A small helical protein has to hold a surface that is oily in one stretch, positively charged in others, and edged with polar strands. Which side chain belongs against which patch? The target is a DUF1795 domain-containing protein from Yersiniaceae, and the binder is an 87-residue minibinder. Every structure here is modelled, and whether a swap strengthens, weakens or leaves binding alone is a computed verdict, not a laboratory measurement.

Target sequence: MMDYRIQEATFPFPGEEWVDSSMNIIKHPETHTSLIVTRGKIPLTRTFKEELEFQWQQLAPLVEQLKSEPQQRVRLTQAPTVYAVETISQFIRAENTHYQRQLAIEHPDGKSMLILTYTAMQPFSVEEDQYWQQVKNTLTFTV

Starting binder: GTLREDENSPLSDMLSKLRIFLILYYSSPDEEDREKLAIEFIALILAKYAKKGDEDAIEFAQEIVDNYLSKDVVVNVNGKIYEFKKQ

Modelled complex:
């Protein structure tokens, strides 16, 4: 029986066949910078890379002036064998420019993905850039 | 399981699109924009998947209305009118 841990509490996970589809939504109340964690299965019809490309295609019709840098492979310092890519982008929605960095990770189980999306309403500050680098340097997977 | 075996299933694609919508929705600083985004997302889902006889897209859109909008919604997609009541 595995324990399930959230920010406030720990309780038993309901069973091995249950799937955790939760999101983590972390927002700064003054700057509106956000870190959003999403997780999910990679569809059987697609590889990790194909699913990520599919998701990027879905962003374009919902935003204006989408600009993205090419995906870059990222080495996670504390999990160097894990496949991860980063995309740096910006786009406009409702007259706000969103500055975004997305770290997309193929979970070690090979069947799911973990995506960290870091979004700011202004160009990222030095402190925000340092935080993002710290995420890549310290991220580890729970056992 | 509960998922369709057909990998070309509209439901699988709609769930992948949902993830992108949720990232945008929750990163938005503005409640009015979040509602507009939800309506735009519904319109995209209906335009892509709500062909004659495709109840999954209608049900999926209803779930978006129920979870992310504050009121009843009417959307016009390619001349067809869809009405959803907030539950």
């Amino acid at each position: 029986m595995m324990d399930y841990r959230i920010q406030e509490a720990t309780f038993p996970f309901p069973g091995e066949e249950w799937v955790d589809s939760s999101m983590n939504i972390i927002k700064h109340p003054e700057t509106h910078t956000s870190l959003i964690v999403t997780r999910g299965k990679i569809p059987l019809t697609r590889t990790f890379k194909e699913e990520l490309e599919f998701q990027w295609q879905q962003l374009a019709p919902l935003v204006e002036q989408l600009k993205s840098e090419p995906q870059q492979r990222v080495r996670l310092t504390q999990a160097p064998t894990v496949y991860a890519v980063e995309t740096i982008s910006q786009f406009i929605r409702a007259e706000n420019t969103h500055y975004q960095r997305q770290l997309a990770i193929e979970h070690p189980d090979g069947k799911s993905m973990l995506i960290l999306t870091y979004t700011a309403m202004q160009p990222f500050s030095v402190e925000e850039d340092q935080y993002w680098q710290q995420v890549k340097n310290t991220l580890t997977f729970t056992v | 399981g509960t998922l369709r075996e057909d990998e070309n299933s509209p439901l699988s694609d709609m769930l992948s699109k949902l993830r992108i919508f949720l990232i945008l929705y929750y990163s938005s600083p503005d409640e009015e924009d979040r509602e507009k985004l939800a309506i735009e997302f519904i319109a995209l889902i209906l335009a892509k998947y709500a062909k004659k006889g495709d109840e999954d897209a209608i049900e999926f859109a209803q779930e978006i209305v129920d979870n992310y909008l504050s009121k009843d919604v009417v959307v016009n997609v390619n001349g067809k009118i869809y009405e959803f009541k907030k539950q």

The target's oily patch includes Phe54, Leu59, Leu62 and Phe91. Its positive charges include Lys27, Arg46 and Arg93, while Glu51 is negative. The binder meets this surface mostly with helix 1, helix 2 and the loop between them. The starting design is the first current lead, and each round changes whichever design leads at that point.

### Round 1: positions 16, 26 and 29

Ser16 and Tyr26 lie on the binder's helix 1, and Pro29 lies in the loop that follows. What does Ser16Glu + Tyr26Asn + Pro29Lys do to the starting design?

Predicted affinity decreases, so the starting design stays the current lead. Ser16 hydrogen-bonds to the target's Glu51 and rests on its Phe54; Glu16 instead sits close to Glu51 with the same negative charge. That repulsion probably contributes. Asn26 keeps its backbone hydrogen bond to the target's Lys27 but loses Met23, while Lys29 still meets His32 and Met121. The binder's Asp13 also loses its contacts with Arg46 and Phe54. The round cannot divide the blame among the three swaps.

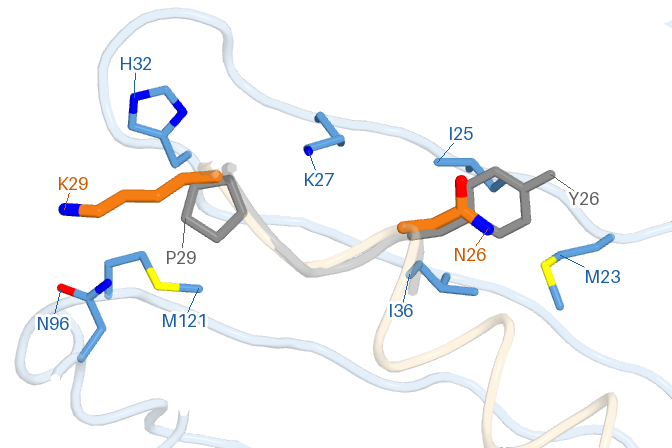
Tyr26Asn and Pro29Lys near the target's Met23, Ile25, Lys27 and His32, with old side chains gray, new ones orange and target residues blue. Here and below, any dashes link polar atoms that lie close in one sampled model; the discussion ignores those that don't recur across predictions.

### Round 2: positions 20, 33 and 63

Ile20 is on helix 1, Asp33 is on helix 2, and Glu63 is on helix 3, away from any steady target contact. How does the current lead respond to Ile20Val + Asp33Glu + Glu63Asp?

Predicted affinity is essentially unchanged, and the lead is kept as it was. Val20 touches the same target residues as Ile20 did: Gln55, Gln58 and Leu59. Glu33 keeps the salt bridge with the target's Arg93 and adds hydrogen bonds to Asn96 and His98. Each swap preserves the general character of its side chain, which may be why so little changes.

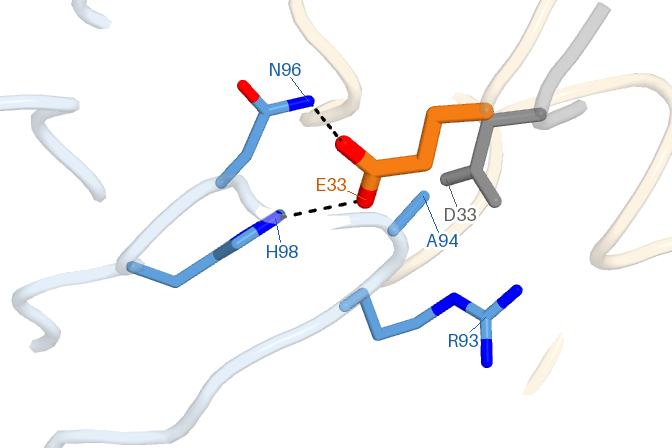
Asp33Glu beside the target's Arg93, Ala94, Asn96 and His98.

### Round 3: positions 20, 26 and 37

Now take Ile20Leu + Tyr26Phe on helix 1 and Leu37Ala on helix 2. Is leucine at position 20 interchangeable with isoleucine, and what do the other two swaps cost or bring?

Predicted affinity is far lower, and the current lead stands. Leu20 keeps Gln58 but loses the target's Gln55 and Leu59. Phe26 loses Met23, though its backbone still bonds to Lys27. Leu37 had covered the target's Leu62 and Arg93, whereas Ala37 only grazes Arg93, probably because its side chain is too short. Asp13 and Ser16 lose their polar contacts too, so no single swap can be held responsible.

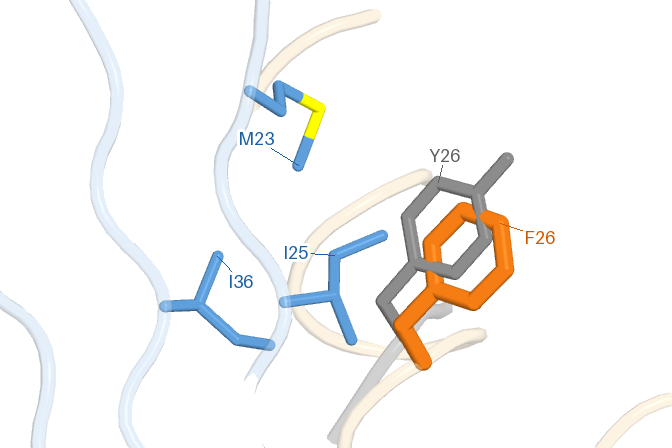
Tyr26Phe beside the target's Met23, Ile25 and Ile36.

### Round 4: positions 13, 20 and 26

All three positions are on helix 1. Asp13 pairs with the target's Arg46, Ile20 lies over Gln55, Gln58 and Leu59, and Tyr26 meets Met23 and Ile25. What follows from Asp13Tyr + Ile20His + Tyr26Ile?

Predicted affinity drops sharply, leaving the lead in place. The model finds no placement of the changed binder that can be trusted, so there are no new contacts to compare. Asp13Tyr does remove the negative charge that faced Arg46, but the contacts cannot show how much that matters.

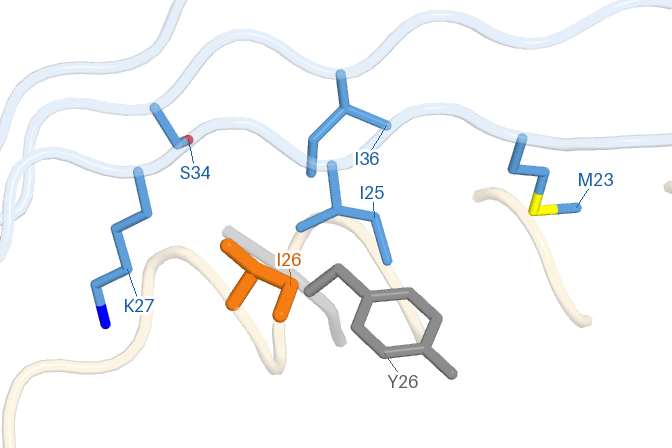
Tyr26Ile near the target's Met23, Ile25, Lys27, Ser34 and Ile36.

### Round 5: positions 23, 29 and 56

Ile23 on helix 1 faces the target's Thr38 and Thr117. Pro29 is in the loop against His32 and Met121, and Asp56 on helix 3 has no steady target contact. What does Ile23Val + Pro29Glu + Asp56Leu do?

Predicted affinity increases, and this triple mutant becomes the current lead. Glu29 forms a salt bridge with the target's Lys27 while still touching His32. Opposite charges meeting there is a likely contributor. Val23 keeps Thr117 and exchanges Thr38 for Ile36. Leu56 makes no steady contact, so its share, if any, is not visible at the interface.

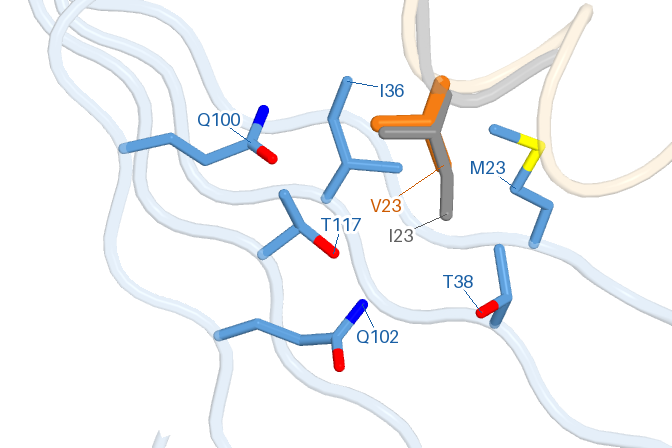
Ile23Val near the target's Met23, Ile36, Thr38 and Thr117.

### Round 6: positions 20 and 27

Valine returns at position 20, this time with a change to Ser27, near the end of helix 1 against the target's Thr119. What does Ile20Val + Ser27Thr do to the current lead?

Predicted affinity is higher, and both swaps are carried forward. Val20 again retains Gln55, Gln58 and Leu59. Thr27 stays on Thr119, and its backbone now hydrogen-bonds to the target's Lys27. The added bond may help, but the two swaps were not separated.

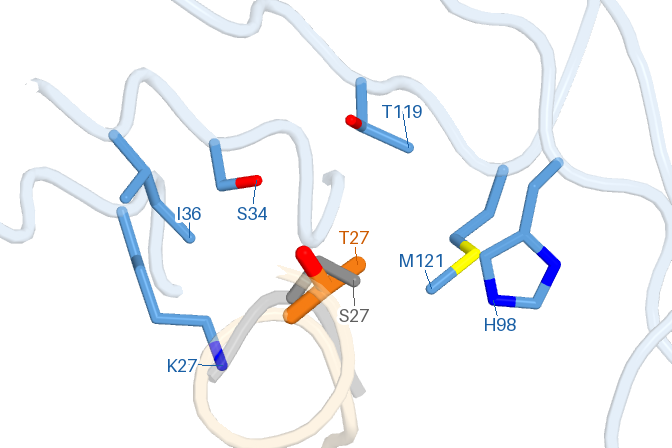
Ser27Thr near the target's Lys27, Ser34, Thr119 and Met121.

### Round 7: positions 8, 20 and 44

Asn8 sits in the binder's leading loop against the target's Thr45. Val20 is on helix 1, and Leu44 on helix 2 covers Pro61 and Leu62. What comes of Asn8Met + Val20Leu + Leu44Tyr?

Predicted affinity falls a long way, and the current lead is retained. Met8 has no steady target contact. Leu20 again keeps only Gln58, as in round 3, and Tyr44 keeps Pro61 but loses Leu62. Backbone hydrogen bonds from Thr27 and Ser28 to the target's Lys27 disappear as well. A poorer fit to the oily surface is a plausible part of the loss.

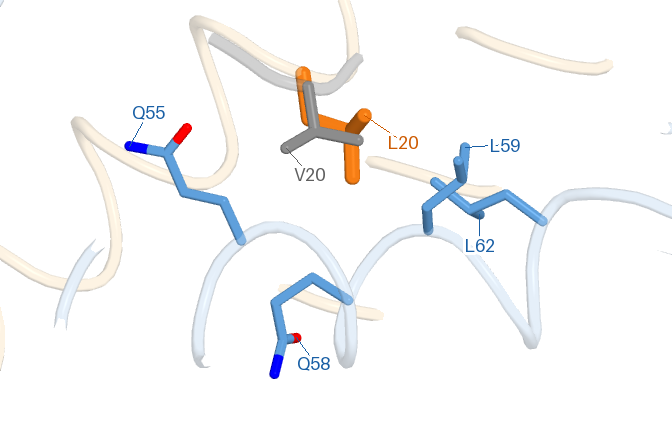
Val20Leu beside the target's Gln55, Gln58, Leu59 and Leu62.

### Round 8: positions 22, 33 and 37

Leu22 on helix 1 touches the target's Met23. On helix 2, Asp33 pairs with Arg93 and Leu37 spans Leu62 and Arg93. How does Leu22Ala + Asp33Glu + Leu37Gln fare?

Predicted affinity is much lower, so the lead does not change. Ala22 still reaches Met23. Glu33 stays near Arg93 but this time without the salt bridge it kept in round 2. Gln37 holds Arg93 and loses Leu62, perhaps because a polar side chain suits that oily residue less well. The combination leaves individual costs unresolved.

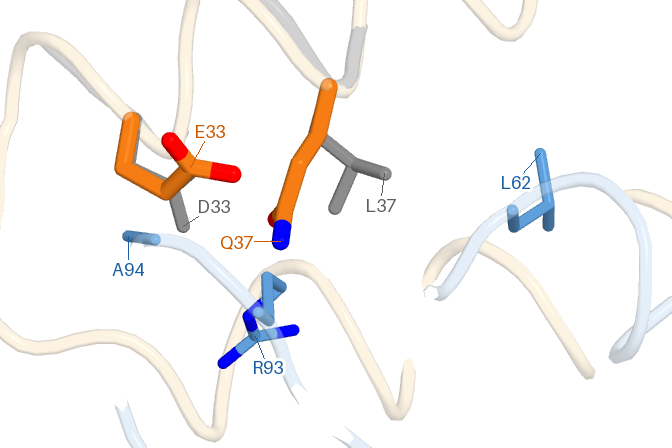
Asp33Glu and Leu37Gln near the target's Leu62, Arg93 and Ala94.

### Round 9: positions 22, 24 and 29

Leu24, on helix 1, lies among the target's Leu59, Leu62, Val63 and Phe91. What happens when Leu22Phe + Leu24Thr + Glu29Thr changes it along with a neighbor and the loop?

Predicted affinity decreases greatly, and the current lead holds. Thr24 makes only slight contact with Leu59, Leu62 and Val63, and none with Phe91; its smaller, more polar side chain probably fills the patch less well. Thr29 keeps His32 but gives up the salt bridge with the target's Lys27. Phe22 still meets Met23.

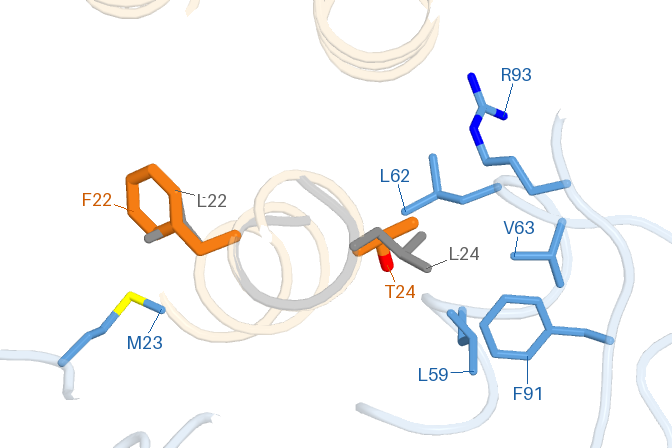
Leu22Phe and Leu24Thr near the target's Met23, Leu59, Leu62, Val63 and Phe91.

### Round 10: positions 19, 44 and 49

Arg19 on helix 1 hydrogen-bonds to the target's Thr38 and Gln55. On helix 2, Leu44 covers Pro61 and Leu62, and Tyr49 lightly meets Phe54. What is the effect of Arg19Val + Leu44Met + Tyr49Val?

Predicted affinity is far lower, and the lead remains. Val19 keeps contact with Thr38 but loses both hydrogen bonds, as expected for a side chain with no polar group. Met44 retains Pro61 and Leu62, while Val49 has no steady contact. The Arg19 loss is the clearest change, though not an isolated one.

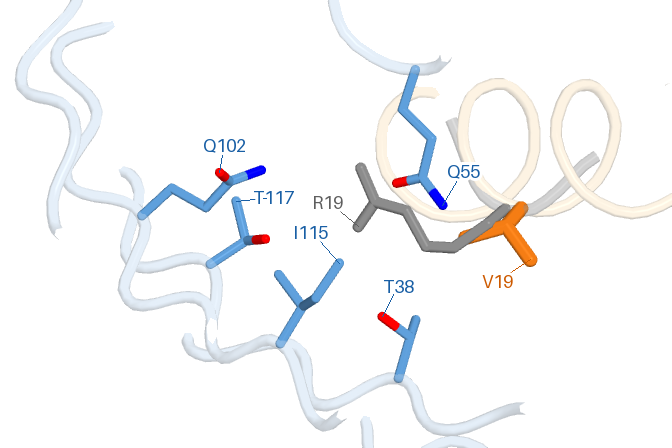
Arg19Val near the target's Thr38, Gln55, Ile115 and Thr117.

### Round 11: positions 21, 29 and 44

Phe21 on helix 1 has a slight contact with the target's Leu62. What does Phe21Tyr do together with Glu29Gln in the loop and Leu44Lys on helix 2?

Predicted affinity is lower, and the current lead is unchanged. Tyr21 actually settles more fully against Leu62. Gln29 touches His32 and Met121 but, being uncharged, cannot keep the salt bridge with the target's Lys27. Lys44 loses Pro61 and Leu62 and only grazes Gln58. Asp13 also lets go of Arg46 and Phe54.

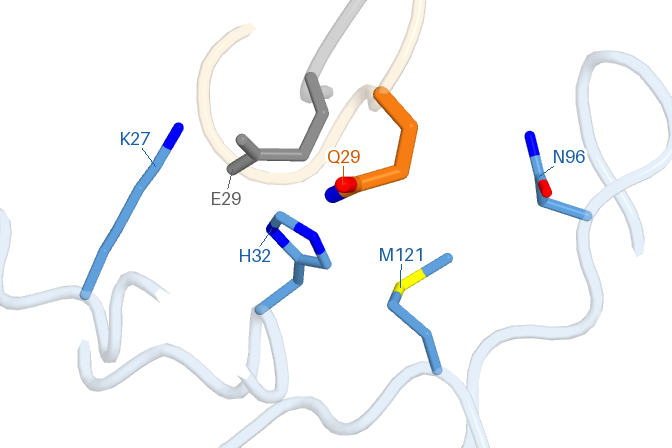
Glu29Gln near the target's Lys27, His32, Asn96 and Met121.

### Round 12: positions 22, 36 and 41

Here a charge goes in beside the target's Met23, at position 22 of helix 1, alongside two swaps on helix 2. What does Leu22Asp + Lys36Glu + Phe41Leu do?

Predicted affinity stays about level, and the lead is not replaced. Asp22 still contacts Met23, Glu36 has the same faint contact with Arg93 that Lys36 had, and Leu41 loses a slight touch on Leu62. Lys17 loses Phe54 and Arg19 loses Thr38. The contacts do not explain why these changes balance out.

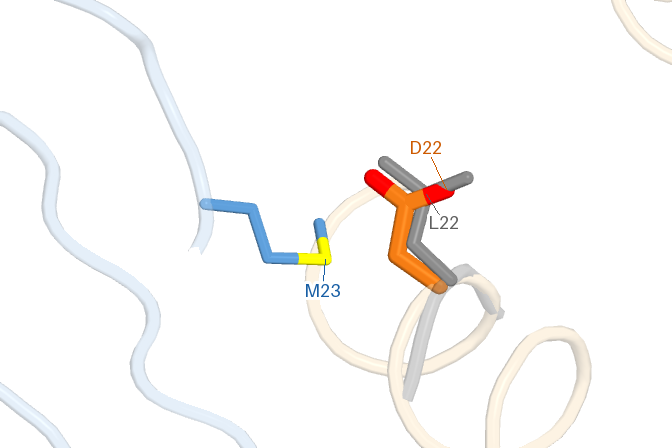
Leu22Asp beside the target's Met23.

### Round 13: positions 37, 41 and 49

All three side chains are on helix 2. Leu37 covers the target's Leu62 and Arg93, Phe41 grazes Leu62, and Tyr49 grazes Phe54. What does Leu37Lys + Phe41Val + Tyr49Leu bring?

Predicted affinity falls steeply, and the current lead stays. The modelled complex is too uncertain to yield reliable new contacts. Lys37 would bring positive charge toward Arg93, which may be unfavorable, but that remains a guess.

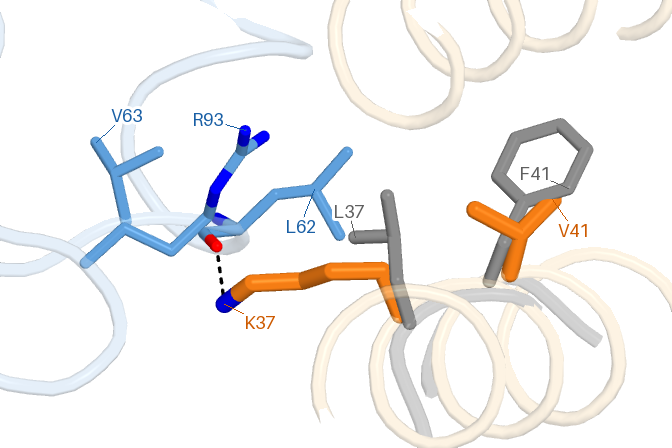
Leu37Lys and Phe41Val near the target's Leu62, Val63 and Arg93.

### Round 14: positions 24 and 33

Could a larger, aromatic side chain serve in the oily patch? The round tests Leu24Phe on helix 1 with Asp33Met on helix 2, where Asp33 pairs with the target's Arg93.

Predicted affinity is drastically lower, so the lead is kept. Again no binder placement is dependable, and Phe24's contacts cannot be judged. Met33 has no charge to pair with Arg93, a plausible contributor to the loss.

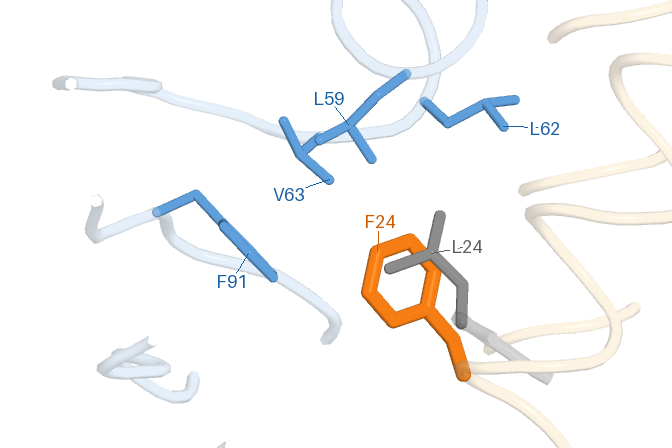
Leu24Phe near the target's Leu59, Leu62, Val63 and Phe91.

### Round 15: positions 24 and 29

The same phenylalanine can be tried with Asp33 left intact. What does Leu24Phe + Glu29Thr do to the current lead?

Predicted affinity decreases by a wide margin, and the lead survives. Phe24 reaches all four residues that Leu24 touched: Leu59, Leu62, Val63 and Phe91. Its neighbors fare less well, with Arg19 losing Thr38, Val20 losing Leu59 and Tyr26 losing Met23. Thr29 again lacks the charge to pair with the target's Lys27, which probably adds to the cost.

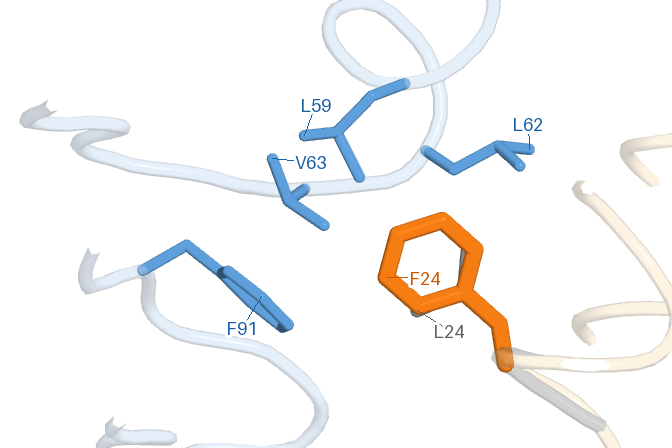
Leu24Phe against the target's Leu59, Leu62, Val63 and Phe91.

### Round 16: positions 12, 17 and 58

On helix 1, Ser12 lightly meets the target's Pro43, and Lys17 contacts Phe54 and Gln58, with a hydrogen bond to Gln58. Ile58 on helix 3 has no steady target contact. What does Ser12Gln + Lys17Ala + Ile58Leu do?

Predicted affinity rises, and the triple mutant takes over as the current lead. Gln12 rests more firmly on Pro43, perhaps because it is longer than serine. Ala17 keeps Gln58 but gives up the hydrogen bond and Phe54. Arg19 now hydrogen-bonds to the backbone of the target's Arg39 while losing Thr38. These mixed contacts do not fully account for the gain.

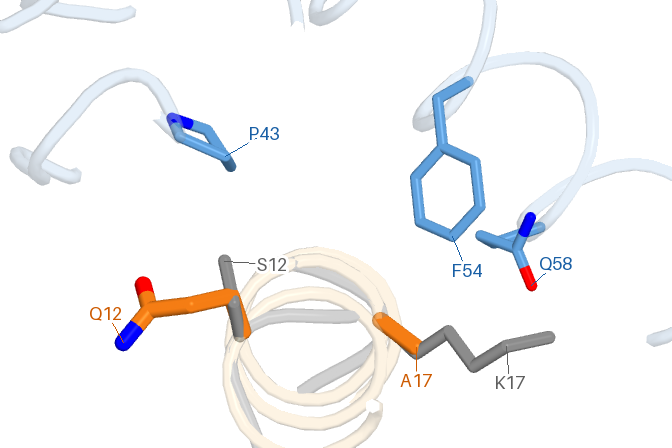
Ser12Gln and Lys17Ala near the target's Pro43, Phe54 and Gln58.

### Round 17: positions 23, 24 and 40

Val23 and Leu24 are neighbors on helix 1, and Glu40 on helix 2 pairs with the target's Arg93. What results from Val23Gln + Leu24Met + Glu40Arg?

Predicted affinity is very much lower, and the current lead is untouched. Gln23 gains a hydrogen bond to Thr117 but loses Ile36. Met24 keeps Leu59 and Phe91, and loses Leu62 and Val63. Arg40 bonds to the backbone of Pro61 in place of the salt bridge; setting a positive side chain where Glu40 met positive Arg93 is probably costly.

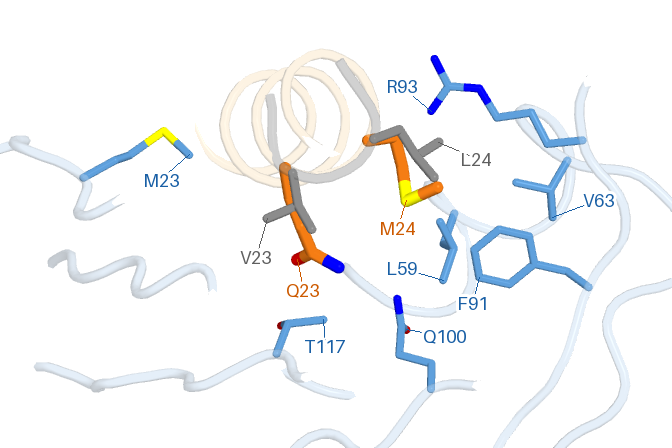
Val23Gln and Leu24Met near the target's Leu59, Val63, Phe91, Arg93 and Thr117.

### What this target wants

The overall best is the lead from round 16, whose predicted affinity is far higher than that of the starting design. It carries Ser12Gln + Lys17Ala + Ile20Val + Ile23Val + Ser27Thr + Pro29Glu + Asp56Leu + Ile58Leu.

Final binder: GTLREDENSPLQDMLSALRVFLVLYYTSEDEEDREKLAIEFIALILAKYAKKGDELALEFAQEIVDNYLSKDVVVNVNGKIYEFKKQ

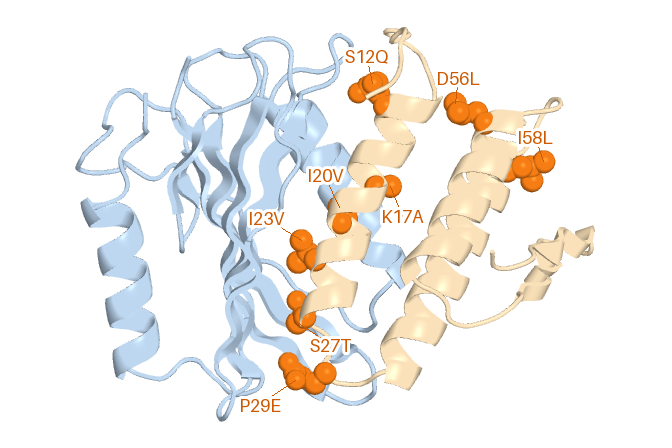
The whole final complex, with the target pale blue, the binder pale orange and the side chains that differ from the start shown as orange spheres.

The predictions favor an oily core at binder positions 24, 37 and 44. Leucine holds all three; every replacement tried there came in a round that lowered predicted affinity, although always with other swaps. Position 20 favors valine or isoleucine over leucine or histidine, and position 23 accepts valine, while glutamine appears only in a losing combination.

Around that core, charge should answer charge. Glutamate at 29 suits the target's Lys27, and acids at 33 and 40 suit Arg93, with aspartate at 33 the safer choice because glutamate gave mixed results. Asp13 pairs with Arg46. Near the target's Glu51, a small polar serine at 16 looks better than another acid. Arg19 and Tyr26 are also best kept, since every round that changed them lost ground, though never alone.

Position 22 is more forgiving: aspartate was tolerated in one combination, while alanine and phenylalanine appeared only in losing ones. The things to avoid are polar or shortened side chains over the oily patch, and like charges facing each other. Contacts alone are not a full guide, since Phe24 kept all of Leu24's and its round still lost.